# Editing a minibinder against a virion structural protein

The starting design was a helical minibinder of 94 residues, modelled against a virion structural protein, or possibly one domain of it. Every structure and every effect on binding described here is a computational prediction, with no measurement behind it.

Target sequence: MSDSFQKQLLSGSTSGIGIPINATTSGSANTIHTAHPTNLHECWIAFCNNSANDVLVTLAIGGTGSTNLIPLTIPAGRGLVPVINGLVYTGSVAIKAWAATTGAIVAYGFVNEIVTI

Starting binder: SLSRRERERAAVLEVLRKDAQFLVEYGLMTEDEVERFLEEMARKGLTPAEMVRAMLERFRRIRDEHGIDSPEFDEEIAELEYAVRMLERDEAAQ

Modelled complex:
Amino acid sequence: MSDSFQKQLLSGSTSGIGIPINATTSGSANTIHTAHPTNLHECWIAFCNNSANDVLVTLAIGGTGSTNLIPLTIPAGRGLVPVINGLVYTGSVAIKAWAATTGAIVAYGFVNEIVTI
Amino acid sequence: SLSRRERERAAVLEVLRKDAQFLVEYGLMTEDEVERFLEEMARKGLTPAEMVRAMLERFRRIRDEHGIDSPEFDEEIAELEYAVRMLERDEAAQ
Repeated sequence: MSDSFQKQLLSGSTSGIGIPINATTSGSANTIHTAHPTNLHECWIAFCNNSANDVLVTLAIGGTGSTNLIPLTIPAGRGLVPVINGLVYTGSVAIKAWAATTGAIVAYGFVNEIVTI
Repeated sequence: SLSRRERERAAVLEVLRKDAQFLVEYGLMTEDEVERFLEEMARKGLTPAEMVRAMLERFRRIRDEHGIDSPEFDEEIAELEYAVRMLERDEAAQ
């Protein structure tokens, strides 16, 4: 692929600051990133747990059906815990999350946009 | 190439069909209205950015007309706003 590559912010971030994951249900899940409608978005996302306790977080990618979900426990006191490591999305696929504890989890990351045409 | 343009437009129309299902599920648009909306955009030859902007404006109008104060609805609008920015950037670079 000799096309252009461009790093950019997560769509849910302003100026690269963290995206709070304050939602506790799938219906209110916070959007971390929405992929480009046609270009490829290589996504790099980490969570930070700002609370004193481990927190269960559920990622929902492209929907909230059981096959779209990635549940994970984010330990307290571990800084940036990688959760999406260079996975590629397109078609306006939304990466959303909710957490068992509100006010605890913040998402950080970036996207490498790849123009394949 | 015209073929690449055609593929991009088709892909965006399918993305918009998925977005419109959000409105159908809430009873804010019927399936027939969705099909007519998509057919009109395809017939008019709108660019990908123009098509997504049309959907964004439809979501905004519906939110305003029904007085919707819902974080879920606001998230859908934000997703459409992002897609518009990306496609307008791309088209400006052509």

Binder helix 4 supplied most of the interface. Glu75 and Glu79 hydrogen-bonded to the target's Thr31, while Glu76 and Glu79 formed salt bridges with its Lys96. Further along, Tyr82, Ala83, Met86 and Leu87 lay against the target's Ser11, Thr34, His36 and Pro37, and Arg89 and Asp90 sat near its Glu113. From helix 1, Arg4, Glu8 and Val15 touched the target's Ile117, Thr38 and Gly91, respectively.

## Round 1

Glu8→Ser + Leu87→Tyr + Arg89→Ser gave a poorer predicted binder. The original side chains had touched the target's Thr38, Pro37 and Glu113, respectively. The variant could not be placed reliably, so its contacts were unknown, though serine cannot replace arginine's charge.

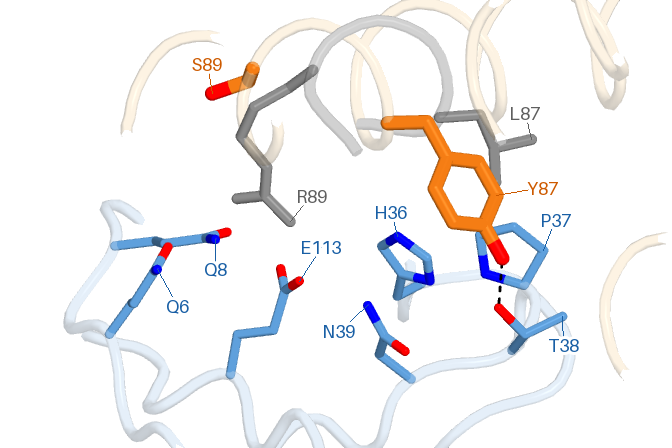
Leu87→Tyr and Arg89→Ser near the target's Pro37 and Glu113, with old side chains gray, new ones orange and target residues blue. Here and below, any dashes link polar atoms that lie close in one sampled model; the text counts only contacts that most of the models share.

## Round 2

With Glu79→Asp, predicted affinity decreased. The glutamate had reached the target's Thr31, Thr34 and Lys96, whereas the variant had no dependable binding position. Aspartate keeps the charge but is one carbon shorter, which suggests that reach mattered.

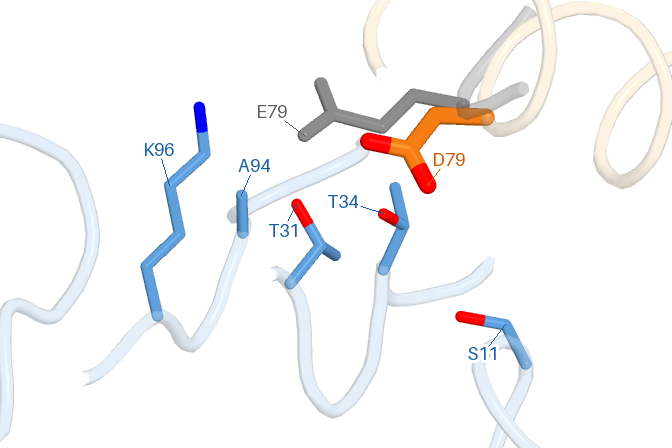
Glu79→Asp, overlaid on the earlier pose, with the target's Thr31, Thr34 and Lys96.

## Round 3

Arg89→Tyr + Asp90→Val came out behind in the prediction. Arg89 had paired with the target's Glu113, and Asp90 had hydrogen-bonded to its His36. The new arrangement was uncertain, but tyrosine cannot form that salt bridge, nor can valine's side chain hydrogen-bond.

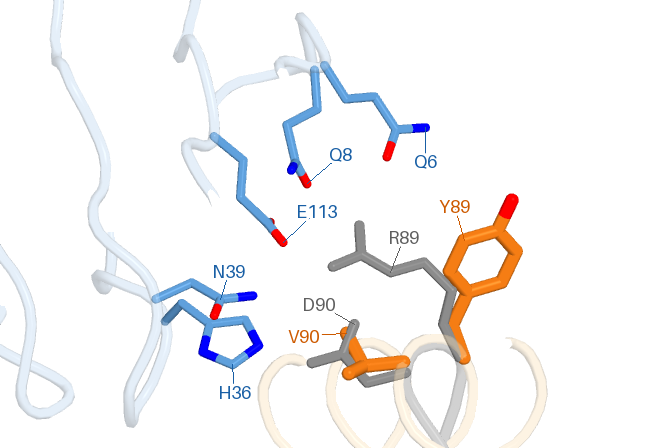
Arg89→Tyr and Asp90→Val, overlaid on the earlier pose, near the target's His36 and Glu113.

## Round 4

Glu8→Gln + Glu79→Asp was less likely to bind, by the model. No clear pose emerged to show whether Gln8 still touched the target's Thr38. Shortening residue 79 had already hurt alone and may have been enough here.

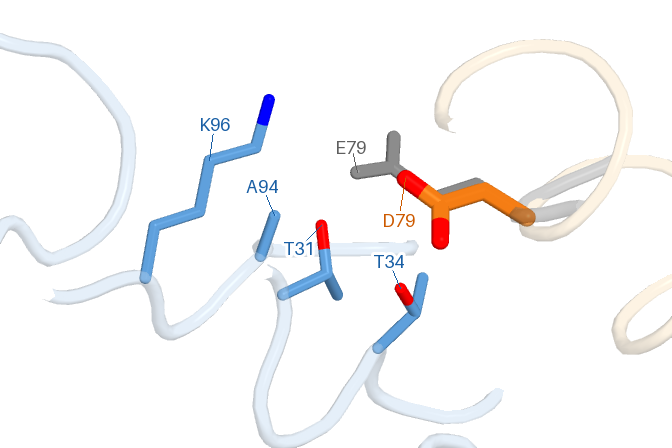
Glu79→Asp, overlaid on the earlier pose, facing the target's Thr31, Ala94 and Lys96.

## Round 5

Glu79→Tyr + Tyr82→Ser + Arg89→Asn decreased predicted affinity. These helix 4 edits removed the charges paired with the target's Lys96 and Glu113, along with the ring lying on its Ser11 and Thr34. The variant's placement was unresolved, and the effects could not be separated.

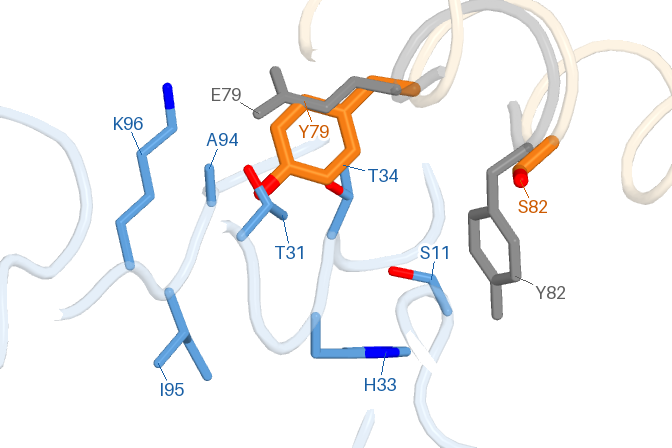
Glu79→Tyr and Tyr82→Ser, overlaid on the earlier pose, by the target's Ser11, Thr34 and Lys96.

## Round 6

Arg4→Ser left predicted affinity about the same and was not kept. The arginine had rested on Ile117, the target's last residue. That contact seemed to contribute little, although the variant's own pose was uncertain.

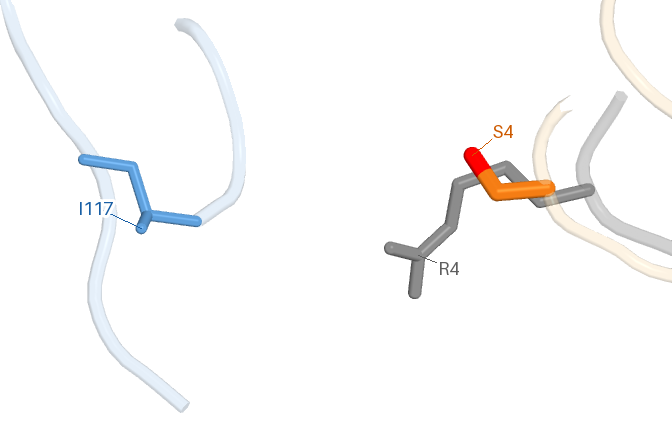
Arg4→Ser beside the target's Ile117.

## Round 7

Glu75→Arg + Asp90→Ser made a poorer predicted binder. The two acids had hydrogen-bonded to the target's Thr31 and His36, respectively. A positive charge near the target's Lys96 may have been unwelcome, but with paired edits and no trustworthy pose, this remained a guess.

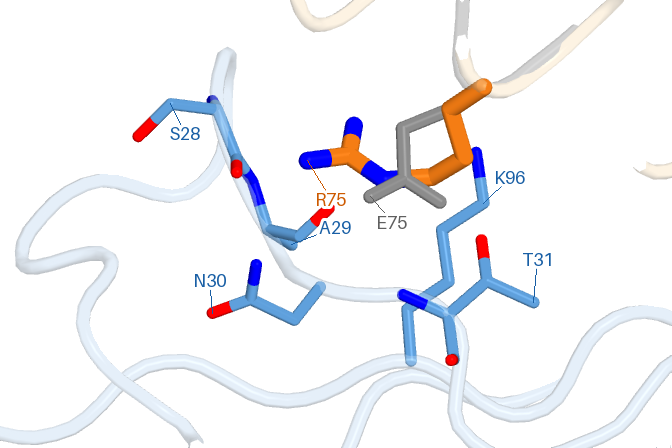
Glu75→Arg, overlaid on the earlier pose, near the target's Thr31 and Lys96.

## Round 8

Arg89→Gln fell behind in the prediction. Glutamine is polar but neutral, so it cannot keep the salt bridge to the target's Glu113. Though the new contacts were undetermined, this single edit suggested that the charge pair mattered, consistent with the serine, tyrosine and asparagine variants.

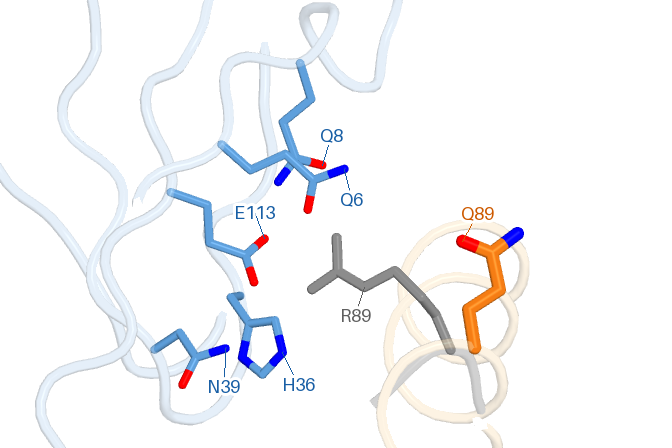
Arg89→Gln, overlaid on the earlier pose, opposite the target's Glu113.

## Round 9

Met86→Tyr gave a better predicted binder and became the best design so far. Methionine had rested on the target's His36 alone. Tyrosine lay against its Ala35, His36, Pro37 and His41 and hydrogen-bonded to its Thr34 backbone. A broad ring with a polar tip appeared to suit this loop.

Elsewhere, Arg4 gained a hydrogen bond to the target's Ile117 backbone and Glu75 settled against its Lys96. Val15 left the target's Gly91, and Glu79 lost its salt bridge.

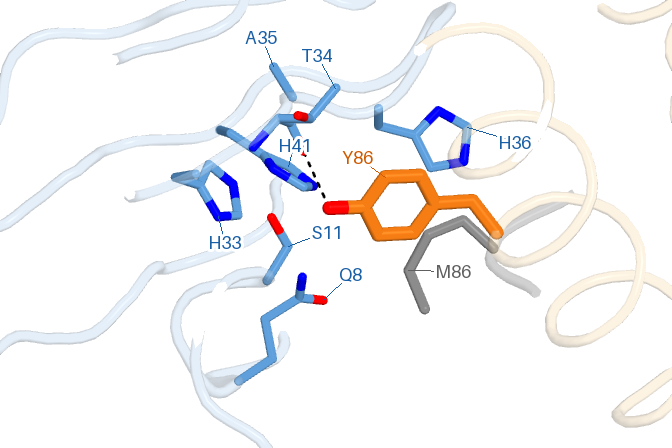
Met86→Tyr among the target's Thr34, Ala35, His36 and His41.

## Round 10

After Ala83→Val + Leu87→Phe, predicted affinity decreased sharply. Both original residues had lain on the target's Pro37, and both replacements were bulkier. Crowding was a plausible cause, but there was no reliable structure to confirm it.

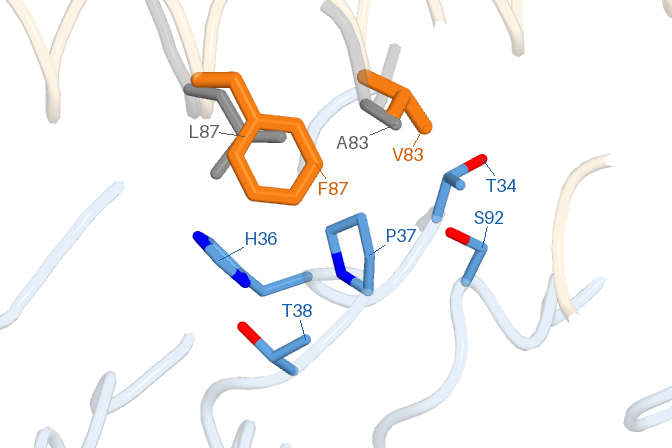
Ala83→Val and Leu87→Phe around the target's Pro37.

## Round 11

Ala83→Gly + Asp90→Phe was far less likely to bind, by the model, and its position on the target was unclear. Glycine removed the methyl group touching the target's Pro37 and tends to loosen helices. Phenylalanine could not replace the hydrogen bond to its His36. Either might have been responsible.

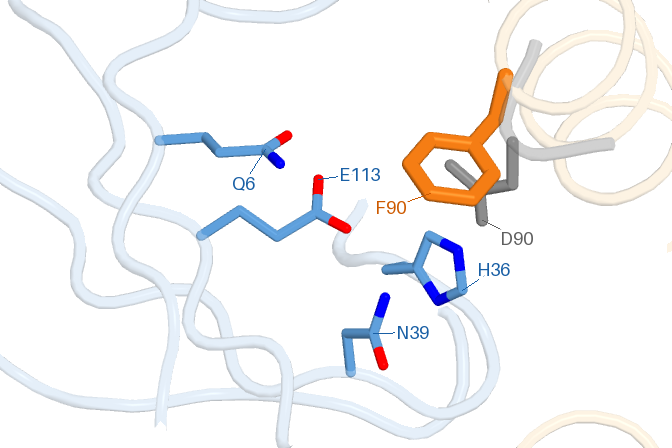
Asp90→Phe near the target's His36, Asn39 and Glu113.

## Round 12

Arg4→Gly + Tyr82→Phe came out far behind in the prediction. Arg4 had held the target's Ile117, and Tyr82 had covered its Ser11 and Thr34. Losing the tyrosine hydroxyl or putting glycine in helix 1 might have mattered, but no settled pose was available to explain the drop.

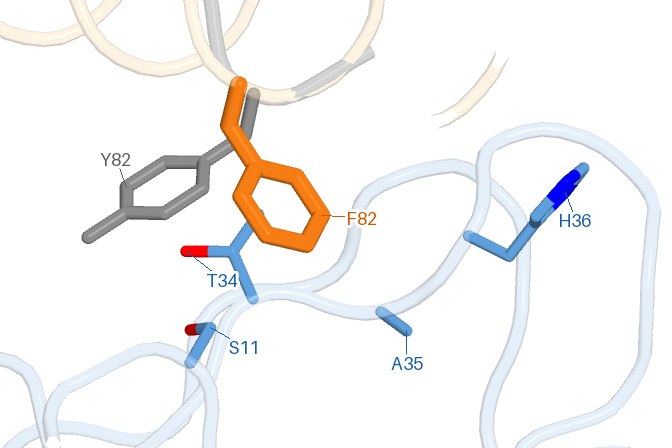
Tyr82→Phe, overlaid on the earlier pose, by the target's Ser11 and Thr34.

## Round 13

Lys18→Arg + Glu75→Asp increased predicted affinity, and both edits were carried forward. On helix 1, Lys18 had made no lasting contact, whereas arginine hydrogen-bonded to the target's Gly91 backbone. Asp75 no longer lay against the target's Lys96 but kept the salt bridge that Glu75 had by then formed.

Val15 returned to the target's Gly91, and Glu79 regained its Lys96 bridge and touched the target's Ala94, while Arg4 lost its hydrogen bond. Neither edit could be credited alone.

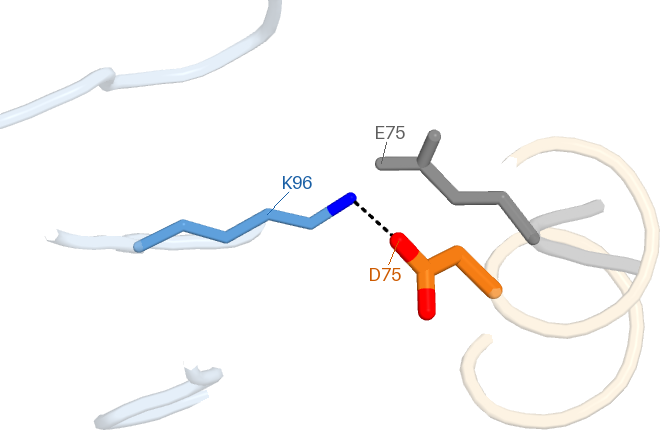
Glu75→Asp beside the target's Lys96.

## Round 14

Glu79→Asp, on this newer design, gave a much poorer predicted binder. Glutamate had lain across the target's Thr34 and Ala94 while pairing with its Lys96. The variant found no convincing placement, again suggesting that the longer side chain was needed.

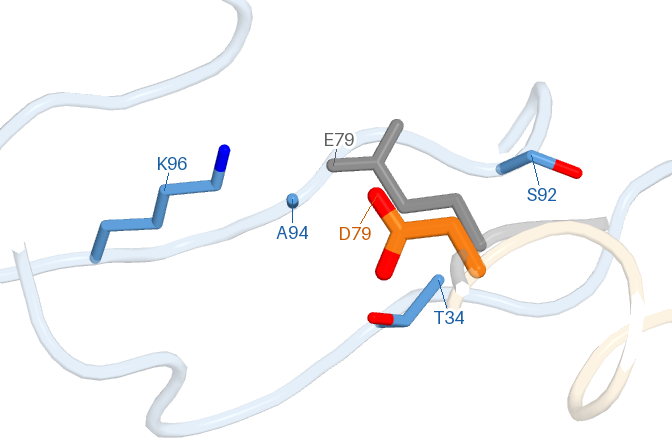
Glu79→Asp, overlaid on the earlier pose, with the target's Thr34, Ala94 and Lys96.

## Round 15

With Glu8→Ala + Arg58→Thr + Glu79→Asp, predicted affinity decreased steeply. Ala8 only grazed the target's Thr38, and position 58, on helix 3, made no persistent contact before or after. Asp79 hydrogen-bonded to the target's Thr34 but lost its Ala94 and Lys96 contacts, and Tyr86 slipped off the target's Ala35. Given round 14, Asp79 was the likeliest cause.

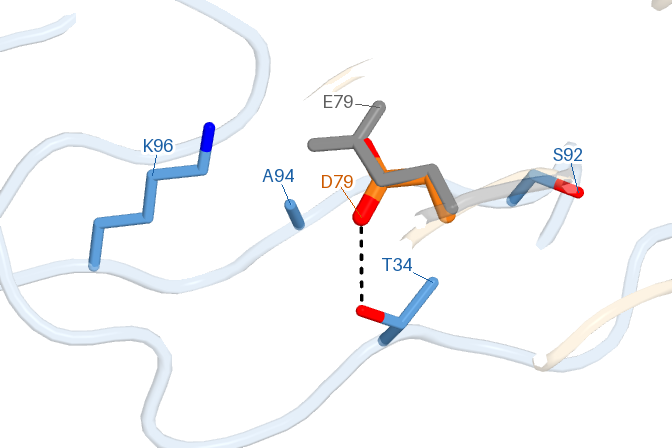
Glu79→Asp near the target's Thr34, Ala94 and Lys96.

## Round 16

Arg4→Met + Arg18→Met was much less likely to bind, by the model. Arg4 had only brushed the target's C-terminal end, but Arg18 had hydrogen-bonded to its Gly91 backbone, which methionine's side chain cannot do. That loss seemed the likelier explanation, although the variant's pose was doubtful.

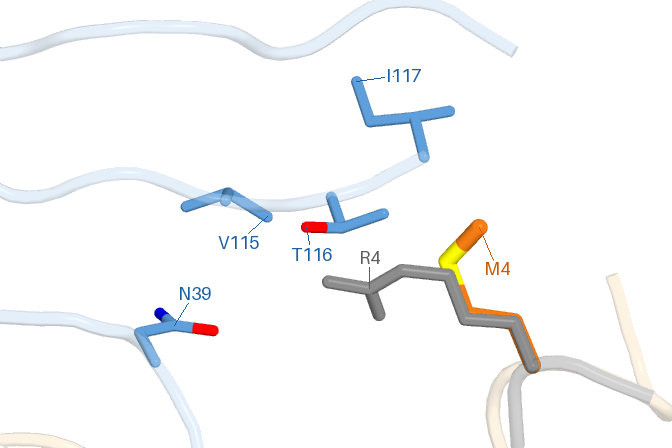
Arg4→Met, overlaid on the earlier pose, near the target's Val115, Thr116 and Ile117.

## Round 17

Phe37→Met + Asp75→Asn + Tyr82→Thr came out ahead in the prediction and became the best design so far. Binder position 37, on helix 2, had no regular target contact either way. Asn75 traded the salt bridge for packing on the target's Lys96 and a hydrogen bond to its Ala29 backbone. Thr82 stayed on the target's Thr34 but gave up tyrosine's packing and backbone hydrogen bond at Ser11.

Pro71 and Glu72 now touched the target's Ser28 and Gly27, while Ala83 drew away from its Pro37. Helix 4 may have reseated toward that loop, though no single edit was shown to be responsible.

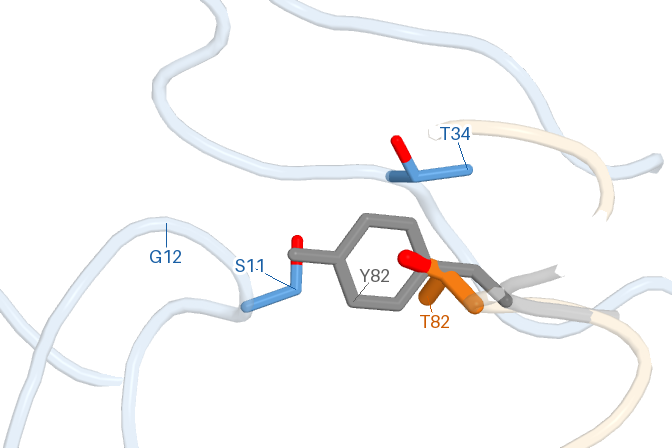
Tyr82→Thr by the target's Ser11, Gly12 and Thr34.

## Round 18

Glu8→Ala + Glu79→Asp yielded a poorer predicted binder. Position 8 scarcely touched the target's Thr38 in either form. Asp79 kept the bridge to the target's Lys96 and hydrogen-bonded to its Thr34, but lost contact with its Ala94. Arg18 also gained a bond to the target's Ser92 backbone. The salt bridge, it seemed, was only part of what glutamate offered.

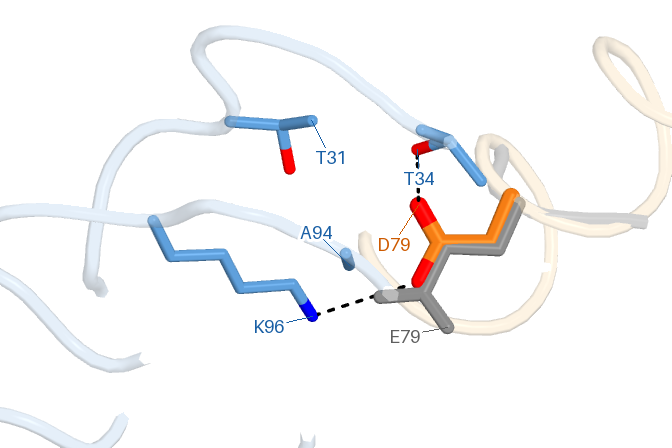
Glu79→Asp among the target's Thr31, Thr34, Ala94 and Lys96.

## Round 19

Asp19→Phe + Ala83→Ser made binding more likely, by the model, and both edits were kept. On helix 1, Asp19 had lacked a stable contact, whereas phenylalanine lay against the target's Ser92. Ala83 had only skimmed the target's Pro37 and Ser92; serine packed on the former and hydrogen-bonded to the latter. Arg18 also bonded to the target's Ser92 backbone. Enclosing this loop from both helices probably helped, though the edits were not tested separately.

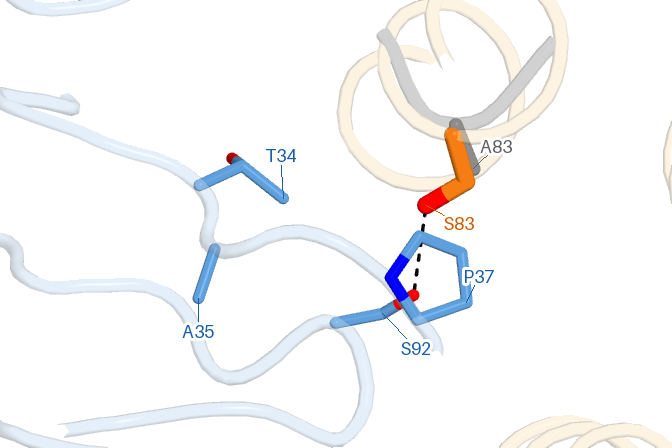
Ala83→Ser between the target's Pro37 and Ser92.

## The final design

The round 19 design was the best overall, a far better predicted binder than the start, with a confidently modelled interface. It carried Lys18→Arg + Asp19→Phe + Phe37→Met + Glu75→Asn + Tyr82→Thr + Ala83→Ser + Met86→Tyr.

Final binder: SLSRRERERAAVLEVLRRFAQFLVEYGLMTEDEVERMLEEMARKGLTPAEMVRAMLERFRRIRDEHGIDSPEFDNEIAELETSVRYLERDEAAQ

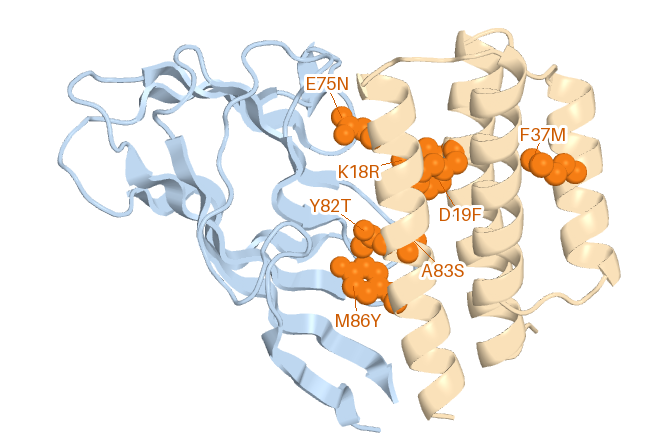
The final complex, with the target pale blue, the binder pale orange and side chains that differ from the start as orange spheres.

## What this target wants from a binder

The predictions favored three helix 4 residues, each supported by a single edit: Tyr86, with its ring against the target's Ala35–Pro37 loop and His41; Glu79, long enough to span its Thr34, Ala94 and Lys96; and positive Arg89 opposite its Glu113.

With less certainty, since these edits came in groups, they favored neutral, polar Asn75 by the target's Ala29, compact Thr82 on its Thr34, and small Ser83 between its Pro37 and Ser92. On helix 1, hydrogen-bonding Arg18 and aromatic Phe19 joined Val15 at the target's Gly91–Ser92 loop.

The predictions argued against shortening Glu79 or neutralizing Arg89. They also leaned against aromatic rings in place of Leu87 and against replacing Asp90, which bonded to the target's His36 despite the like charge of nearby Glu113, though neither position was edited alone.